# Modelled side-chain replacements in an antibody Fv against a transposase domain

The target was the transposase IS4-like domain-containing protein of *Paenibacillus oryzae*.

Target sequence: MNLLPLLIENRAEKNLAIRQTSCADKLHNIRSIKRDMKQYGEEAWTRFKRGRDSQEWCYKGLVERLGYKSRFKLLEELEDEVEEVFGPFIG

Starting Fv, numbered sequentially along each chain: VH: QVQLRESGPGLVKPSQTLSLTCTVSGDSVTRPKDYWNWIRQRPGRGLEWIGYINYKGQTNYNPSLRSRIAISLETAKNQLSLRLSSVSAADTAIYYCARLGRPPGQPSPLTIMAFWGQGTLVTVSS VL: DIQMTQSPSSLSASVGDRVTITCRASHNVRSYLNWYQQKPGKAPKLLIYAASSLHSGVPSRFSGSGSRTDFTLTISSLQPEDFAAYYCQQGVFSSKTFGQGTRLEIK

Predicted structure:
Amino acid sequence: MNLLPLLIENRAEKNLAIRQTSCADKLHNIRSIKRDMKQYGEEAWTRFKRGRDSQEWCYKGLVERLGYKSRFKLLEELEDEVEEVFGPFIG
Amino acid sequence: QVQLRESGPGLVKPSQTLSLTCTVSGDSVTRPKDYWNWIRQRPGRGLEWIGYINYKGQTNYNPSLRSRIAISLETAKNQLSLRLSSVSAADTAIYYCARLGRPPGQPSPLTIMAFWGQGTLVTVSS
Amino acid sequence: DIQMTQSPSSLSASVGDRVTITCRASHNVRSYLNWYQQKPGKAPKLLIYAASSLHSGVPSRFSGSGSRTDFTLTISSLQPEDFAAYYCQQGVFSSKTFGQGTRLEIK
Repeated sequence: MNLLPLLIENRAEKNLAIRQTSCADKLHNIRSIKRDMKQYGEEAWTRFKRGRDSQEWCYKGLVERLGYKSRFKLLEELEDEVEEVFGPFIG
Repeated sequence: QVQLRESGPGLVKPSQTLSLTCTVSGDSVTRPKDYWNWIRQRPGRGLEWIGYINYKGQTNYNPSLRSRIAISLETAKNQLSLRLSSVSAADTAIYYCARLGRPPGQPSPLTIMAFWGQGTLVTVSS
Repeated sequence: DIQMTQSPSSLSASVGDRVTITCRASHNVRSYLNWYQQKPGKAPKLLIYAASSLHSGVPSRFSGSGSRTDFTLTISSLQPEDFAAYYCQQGVFSSKTFGQGTRLEIK
């Protein structure tokens, strides 16, 4: 048996950990946006230079990139929060 | 098999409210992650999205029509409705309902609009 | 607001021709563009989703390509039943936007 399968497994585990860390950071951010919307309504978007549509584009793209190789539970939480704030993916 | 069917008055006078119903069979209007859309097509024109209501009752409306639109669910009858107030001749169109939902076997949050009603013509005329 | 512009607005073609219809988005929509066919007196029918994914039951002569802002629907060998209107629609934003349509007529 060669070591290549073991090396691939180690890289996949590190990649997943990196993606989960990034997902957790973005989950914190989207939840902050959701709280701001509840408190300030549409004025929650004034702190973003390029506005709501740019944020929608970025978050939906991020969800796609984080899930490209594999899916994980924290990603599903982020997807749910992004959907709640911005609406359906592709439609 | 999911089927959608629009129904409504056919003829509406100017300044009145247009009211349509979409009856859904073969699945529930509260199915998680489903979005129920209204789309219209004015004579000789293309498709124009009116708005949606989702499984939780949350709505999103076309900005150009927003002040005149109300979309709601009637879950007991497995229906959705459209009300469009203060109509004019410009609101004469074929009105469709459509389901935006996840395709079978798709693990991502991807949704598609694969199920449409047959459409119903509403004419706004004196 | 995102705008979807189709070209051409109409065209005439013969059975067996290769037909190409384009759609341009005013904003980057990634690969989230859908194509619909609408025959006279009928509801729209989904053909292609996510730029290039063929919906179930759609003949393989239909194909889609493109990303970001420029997209193409191709019919490789036109059949009599393909005479219809065709619409693109962006799927990246929750506010839905359709192209103005392309009418394909038999020559």

All structures were computed, and every statement about binding is a prediction from a modelled interface, not a measurement.

## 1. VH 111, VL 91 and VL 96

The first mutant combined T to N at VH position 111, G to L at VL 91 and K to S at VL 96. VH T111 hydrogen-bonded to the backbone of target F89 and I90, VL G91 bonded to I90, and VL K96 touched target G91.

Basically, these replacements pushed predicted binding far downward. N111 made only backbone bonds, L91 exchanged its bond for packing, and S96 lost contact. Bonding to the target's C-terminal tail was probably disturbed, and the starting Fv remained the working design.

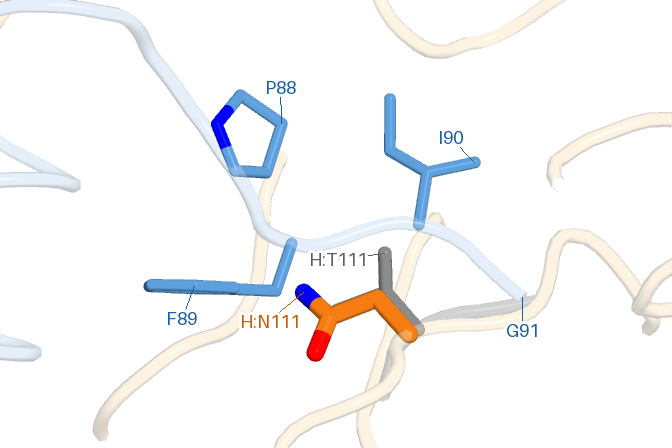
T to N at VH 111 beside target P88 to G91, with the old side chain gray, the new orange and the target blue. These views use one predicted model apiece and draw its polar contacts as dashes; the text follows the consensus of the predictions, so the two can differ.

## 2. VH 100 and VL 34

L to N at VH position 100 accompanied N to A at VL 34. The leucine packed against target P88 and G91, which suited its nonpolar character, while the asparagine only grazed the tail.

For this pair, predicted binding was lower, and it was discarded. N100 touched I90 instead, and A34 remained marginal. A polar amide may have suited this nonpolar patch poorly.

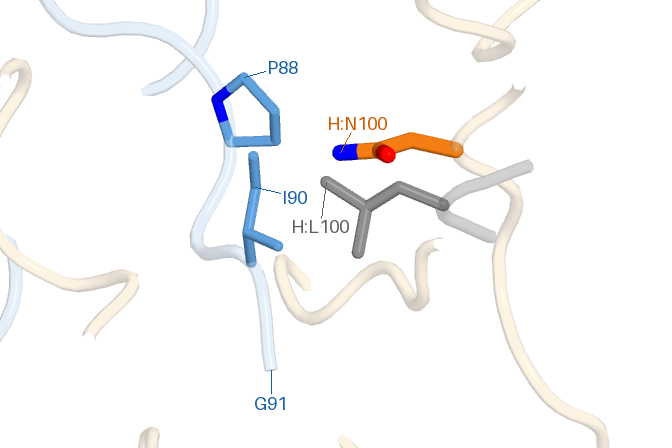
L to N at VH 100, with target P88, I90 and G91.

## 3. VL 29 and VL 32

VL received V to I at position 29, which had no lasting target contact, and Y to F at 32, which hydrogen-bonded to target E64 and rested on I90.

Against the target, this mutant showed essentially no change in computed affinity and was not kept. I29 stayed uninvolved, while F32 packed against target E64 and G91, suggesting that the hydroxyl was dispensable.

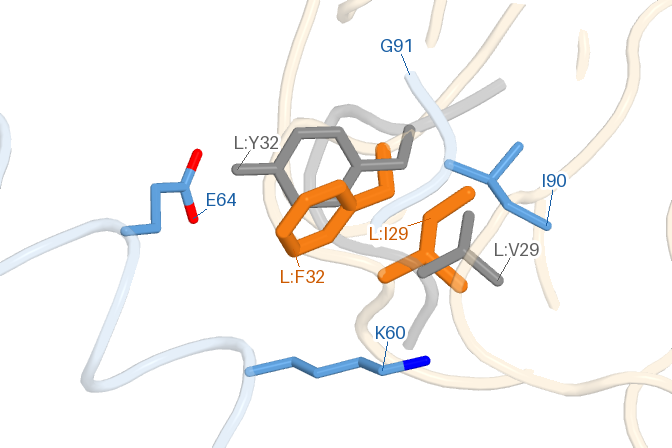
Y to F at VL 32 and V to I at VL 29, with target K60, E64, I90 and G91.

## 4. VH 110

L to I at VH position 110 altered a side chain lying against target I90.

If this replacement was introduced, binding was expected to stay about the same, so the leucine remained. Isoleucine also packed on I90, apparently filling the same hydrophobic role.

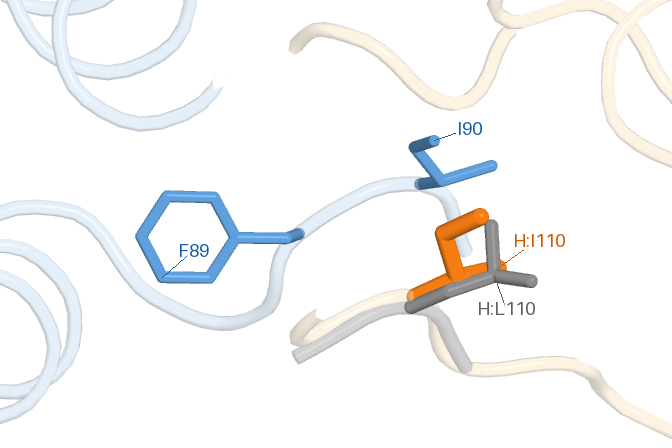
L to I at VH 110, with target F89 and I90.

## 5. VH 106

Q to S at VH position 106 shortened a CDR-H3 residue with no persistent target contact.

On this replacement, predicted binding improved, and the mutant became the working design. The serine made no lasting contact either, although VH L110 now reached target F89 and G91, and VH L100 shifted from G91 to I90. The loop may have settled differently, but no direct contact explained the gain.

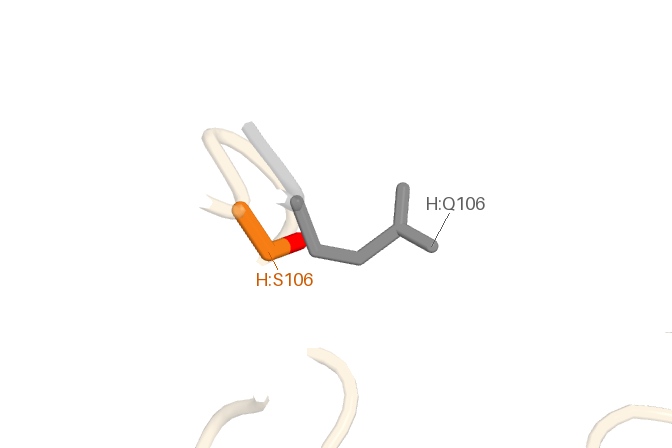
Q to S at VH 106, with no target residue near enough to be drawn.

## 6. VH 100, VH 107 and VL 28

This mutant carried L to I at VH position 100, P to W at VH 107 and N to A at VL 28. L100 packed on target P88 and I90, the backbone of P107 bonded to R71, and N28 both bonded to and packed on W57.

What followed was a large predicted impairment, and none was retained. W107 added packing on target G67 and R71, but I100 lost contact and A28 scarcely reached W57. Those losses probably outweighed the addition.

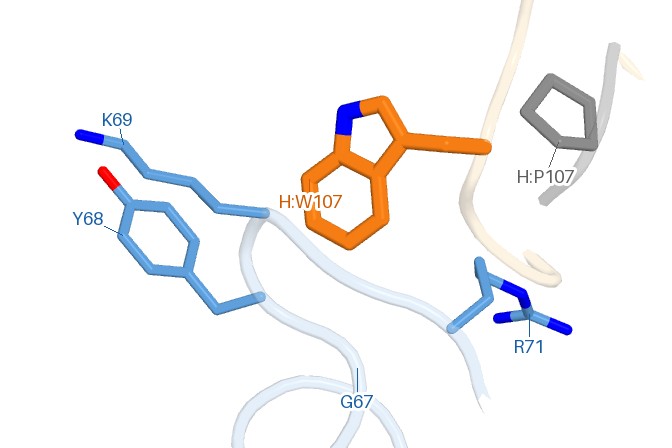
P to W at VH 107, with target G67, Y68, K69 and R71.

## 7. VH 108 and VL 30

S to G at VH position 108 was paired with R to F at VL 30. The serine only brushed target R71. The arginine lay on W57 and G61 and bonded to the W57 backbone, but sat near the like-charged R65.

Basically, the pair moved modelled binding upward, giving a new working design. G108 remained peripheral, F30 kept the packing without the charge, and VL S31 gained hydrogen bonds to target E64. Relief of repulsion was a plausible cause, though neither replacement was tested alone.

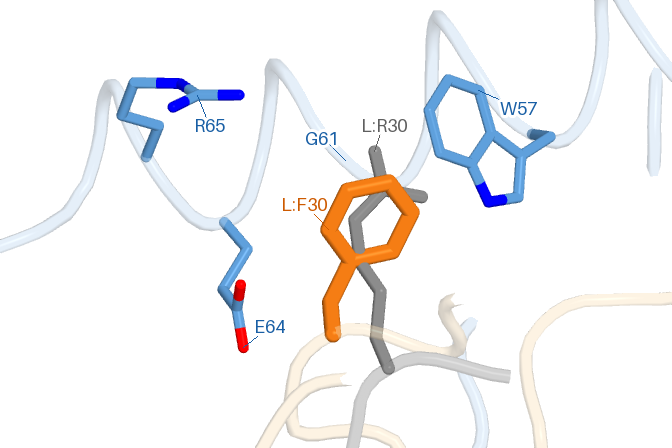
R to F at VL 30, with target W57, G61, E64 and R65.

## 8. VH 35, VL 50 and VL 93

The replacements were Y to L at VH position 35, A to T at VL 50 and F to R at VL 93. Y35 hydrogen-bonded to target E83 and packed on E83 and P88, A50 made a backbone bond with target G91, and F93 lay on W57.

For this mutant, predicted binding was much lower, and it was set aside. T50 added a bond to target G91 and R93 formed a salt bridge with D53, but R93 left W57 and L35 retained only P88. The two lost aromatic rings may have mattered more than the polar gains.

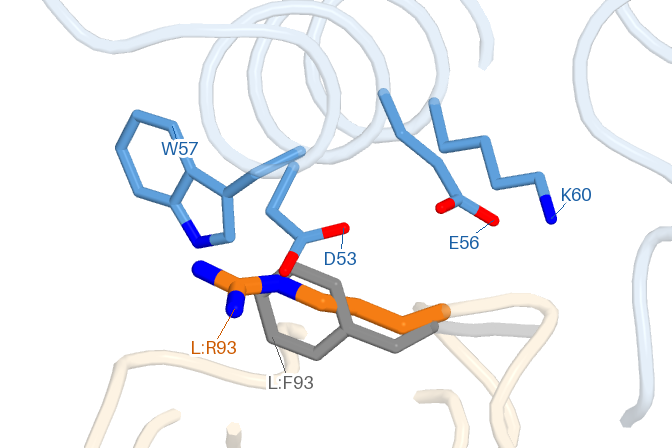
F to R at VL 93, with target D53, E56, W57 and K60.

## 9. VL 32

Y to I at VL position 32 replaced a residue that by now bonded to the target K60 backbone and packed on K60, E64, F89 and G91.

This mutant showed a loss in computed affinity, so the tyrosine stayed. I32 touched only target G91, and VL S31 lost a bond to E64. Since phenylalanine had been tolerated earlier, a ring spanning the target's helix and tail seemed the important feature.

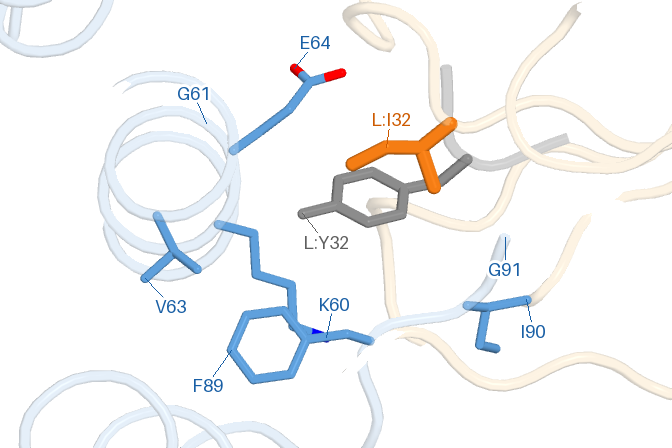
Y to I at VL 32, with target K60, E64, F89 and G91.

## 10. VL 32 and VL 93

Y to Q at VL position 32 and F to A at VL 93 removed the ring between helix and tail and the ring against target W57.

If both were introduced, binding was expected to weaken, and they were not adopted. Q32 hydrogen-bonded to target K60 and E64 but packed only on G91, while A93 hardly reached E56. Hydrogen bonds apparently did not make up for lost packing.

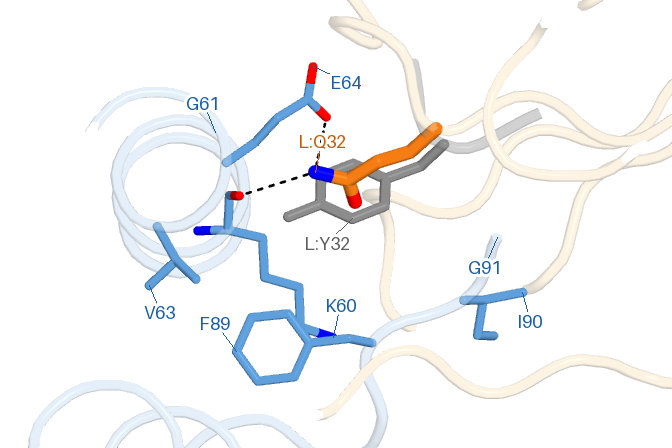
Y to Q at VL 32, with target K60, E64, F89 and G91.

## 11. VH 109, VL 28 and VL 31

P to R at VH position 109 came with N to D at VL 28 and S to Y at VL 31. P109 packed on target E79 and F89, N28 engaged W57, and S31 bonded to E64 through both backbone and side chain.

Here predicted binding suffered, leaving the working design unchanged. R109 formed salt bridges with target E79, D80 and E83, and D28 formed one with R11. However, Y31 lost the backbone bond to E64 and VL Y32 lost its bond to K60. Exposed salt bridges often contribute little and perhaps could not compensate.

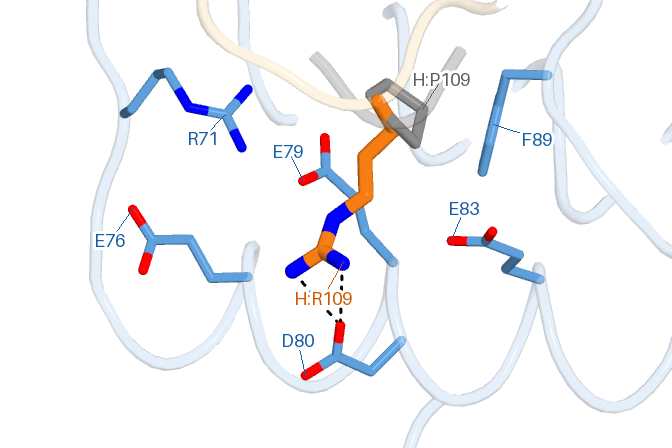
P to R at VH 109, with target E79, D80, E83 and F89.

## 12. VL 93

The binder was changed by F to M at VL position 93, where the ring rested on target W57.

No net effect on binding was predicted, and the replacement was not taken up at this stage. M93 packed on target D53 instead, suggesting that a flexible nonpolar chain could find comparable contact along this helix.

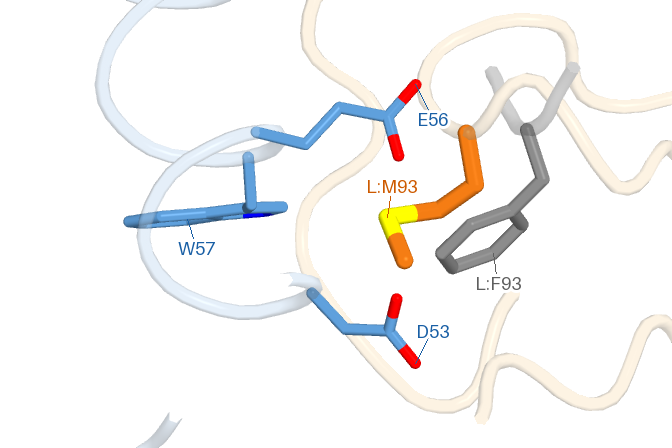
F to M at VL 93, with target D53, E56 and W57.

## 13. VL 94

S to G at VL position 94 removed a side chain that only skimmed target R52 and E56.

Basically, this moved predicted binding nowhere, and the serine was kept. G94 bonded to E56 through its backbone, so the hydroxyl seemed to contribute little in this setting.

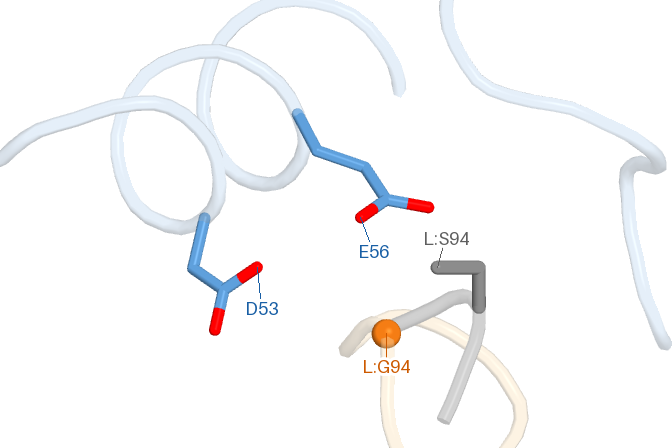
S to G at VL 94, with the old binder laid onto the new pose beside target D53 and E56.

## 14. VH 109, VH 111 and VL 30

This mutant joined P to L at VH position 109, T to S at VH 111 and F to M at VL 30. P109 lay on target E79 and F89, T111 bonded to the backbone of F89 and G91, and F30 covered W57 and G61.

For this combination, modelled binding was lower, and it was dropped. L109 additionally reached target V82 and E83, S111 kept the backbone-to-backbone bonds, and M30 extended to F89. VH L100 lost P88 and VL S31 lost a bond to E64, but the contacts did not clearly explain the decline.

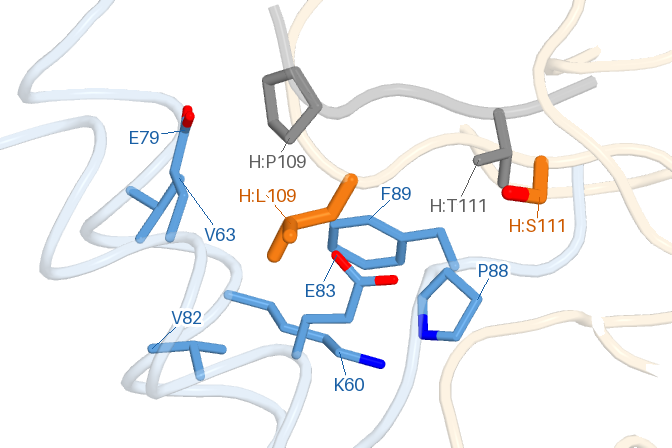
P to L at VH 109 and T to S at VH 111, with target E79, V82, E83, P88 and F89.

## 15. VH 111, VL 93 and VL 96

T to S at VH position 111 was combined with F to M at VL 93 and K to P at VL 96. The original residues bonded to the tail backbone, lay on target W57 and packed on I90, respectively.

This mutant showed a gain in computed affinity and became the working design. S111 preserved the backbone pairing, M93 spanned target D53, E56 and W57, and P96 still touched I90. VL G91 gained a bond to I90, and VL S94 gained bonds to E56 and F86. Proline may have favorably shaped CDR-L3, although its contribution was not isolated.

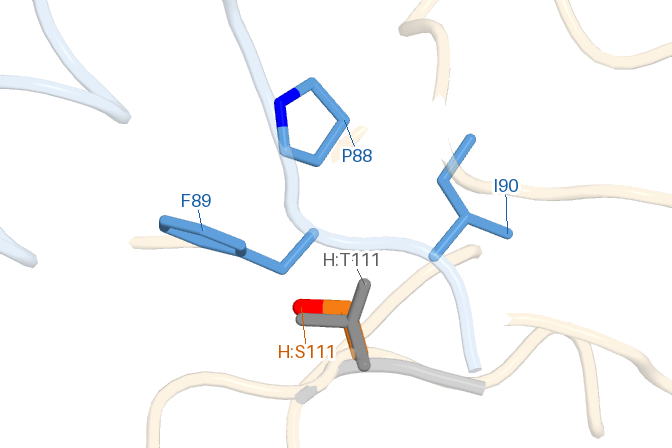
T to S at VH 111, with target P88, F89 and I90.

## 16. VH 107

P to A at VH position 107 affected a residue now only loosely touching target R71.

If alanine was introduced, binding was expected to remain much the same, so the proline stayed. A107 was equally peripheral, which probably accounted for the tolerance.

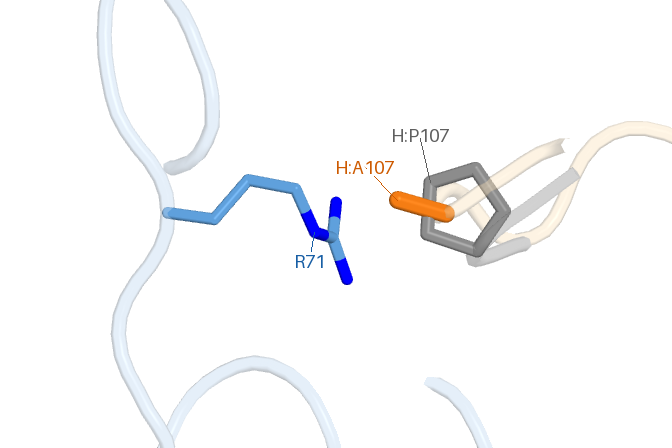
P to A at VH 107, with target R71.

## 17. VH 109

P to N at VH position 109 placed an amide where proline packed on target E79 and F89.

On this replacement, predicted binding was unaffected, and it was not carried forward. N109 kept the packing and hydrogen-bonded to E79, D80 and E83, but VH K33 lost its salt bridge to E83. The gains and the loss may have cancelled.

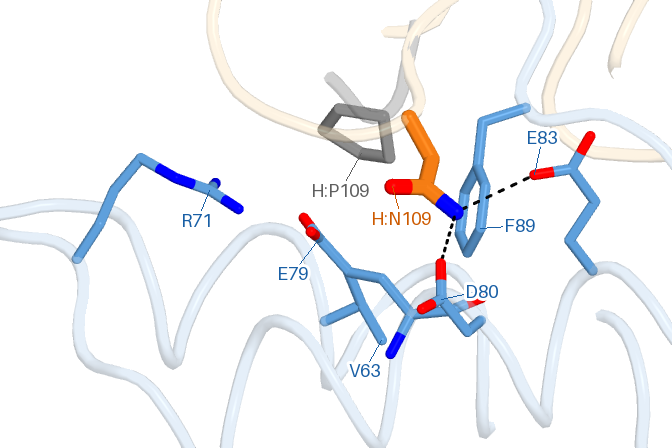
P to N at VH 109, with target E79, D80, E83 and F89.

## The resulting design and what the predictions favored

Mutant 15 was the best overall, with a confidently modelled interface and far better predicted binding than the starting Fv. It carried Q to S at VH 106, S to G at VH 108, T to S at VH 111, R to F at VL 30, F to M at VL 93 and K to P at VL 96.

Final sequence: VH: QVQLRESGPGLVKPSQTLSLTCTVSGDSVTRPKDYWNWIRQRPGRGLEWIGYINYKGQTNYNPSLRSRIAISLETAKNQLSLRLSSVSAADTAIYYCARLGRPPGSPGPLSIMAFWGQGTLVTVSS VL: DIQMTQSPSSLSASVGDRVTITCRASHNVFSYLNWYQQKPGKAPKLLIYAASSLHSGVPSRFSGSGSRTDFTLTISSLQPEDFAAYYCQQGVMSSPTFGQGTRLEIK

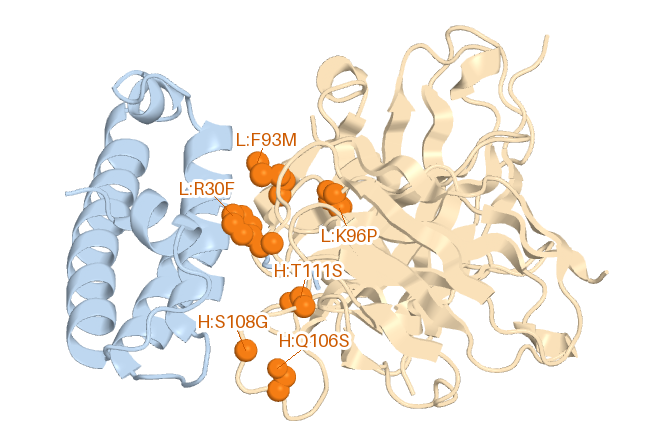
The final complex, with the target pale blue, the binder pale orange and the replaced side chains as orange spheres.

The predictions favored holding the target's tail, P88 to G91, through backbone bonds from small residues at VH 111 and VL 91, surrounded by nonpolar packing from VH L100, VH 110 (leucine or isoleucine) and VL P96. Along the target helix from D53 to E64, they favored an aromatic ring at VL 32, uncharged bulk at VL 30 and 93, and the bonds made by VL N28 and S31. Target E83 was met by VH Y35, K33 and R102, and a small residue was preferred at VH 106.

The clearest thing to avoid was isoleucine in place of the ring at VL 32. Evidence from combined replacements also argued against enlarging VL G91, replacing VH L100 or Y35, and giving up existing packing or hydrogen bonds for new salt bridges.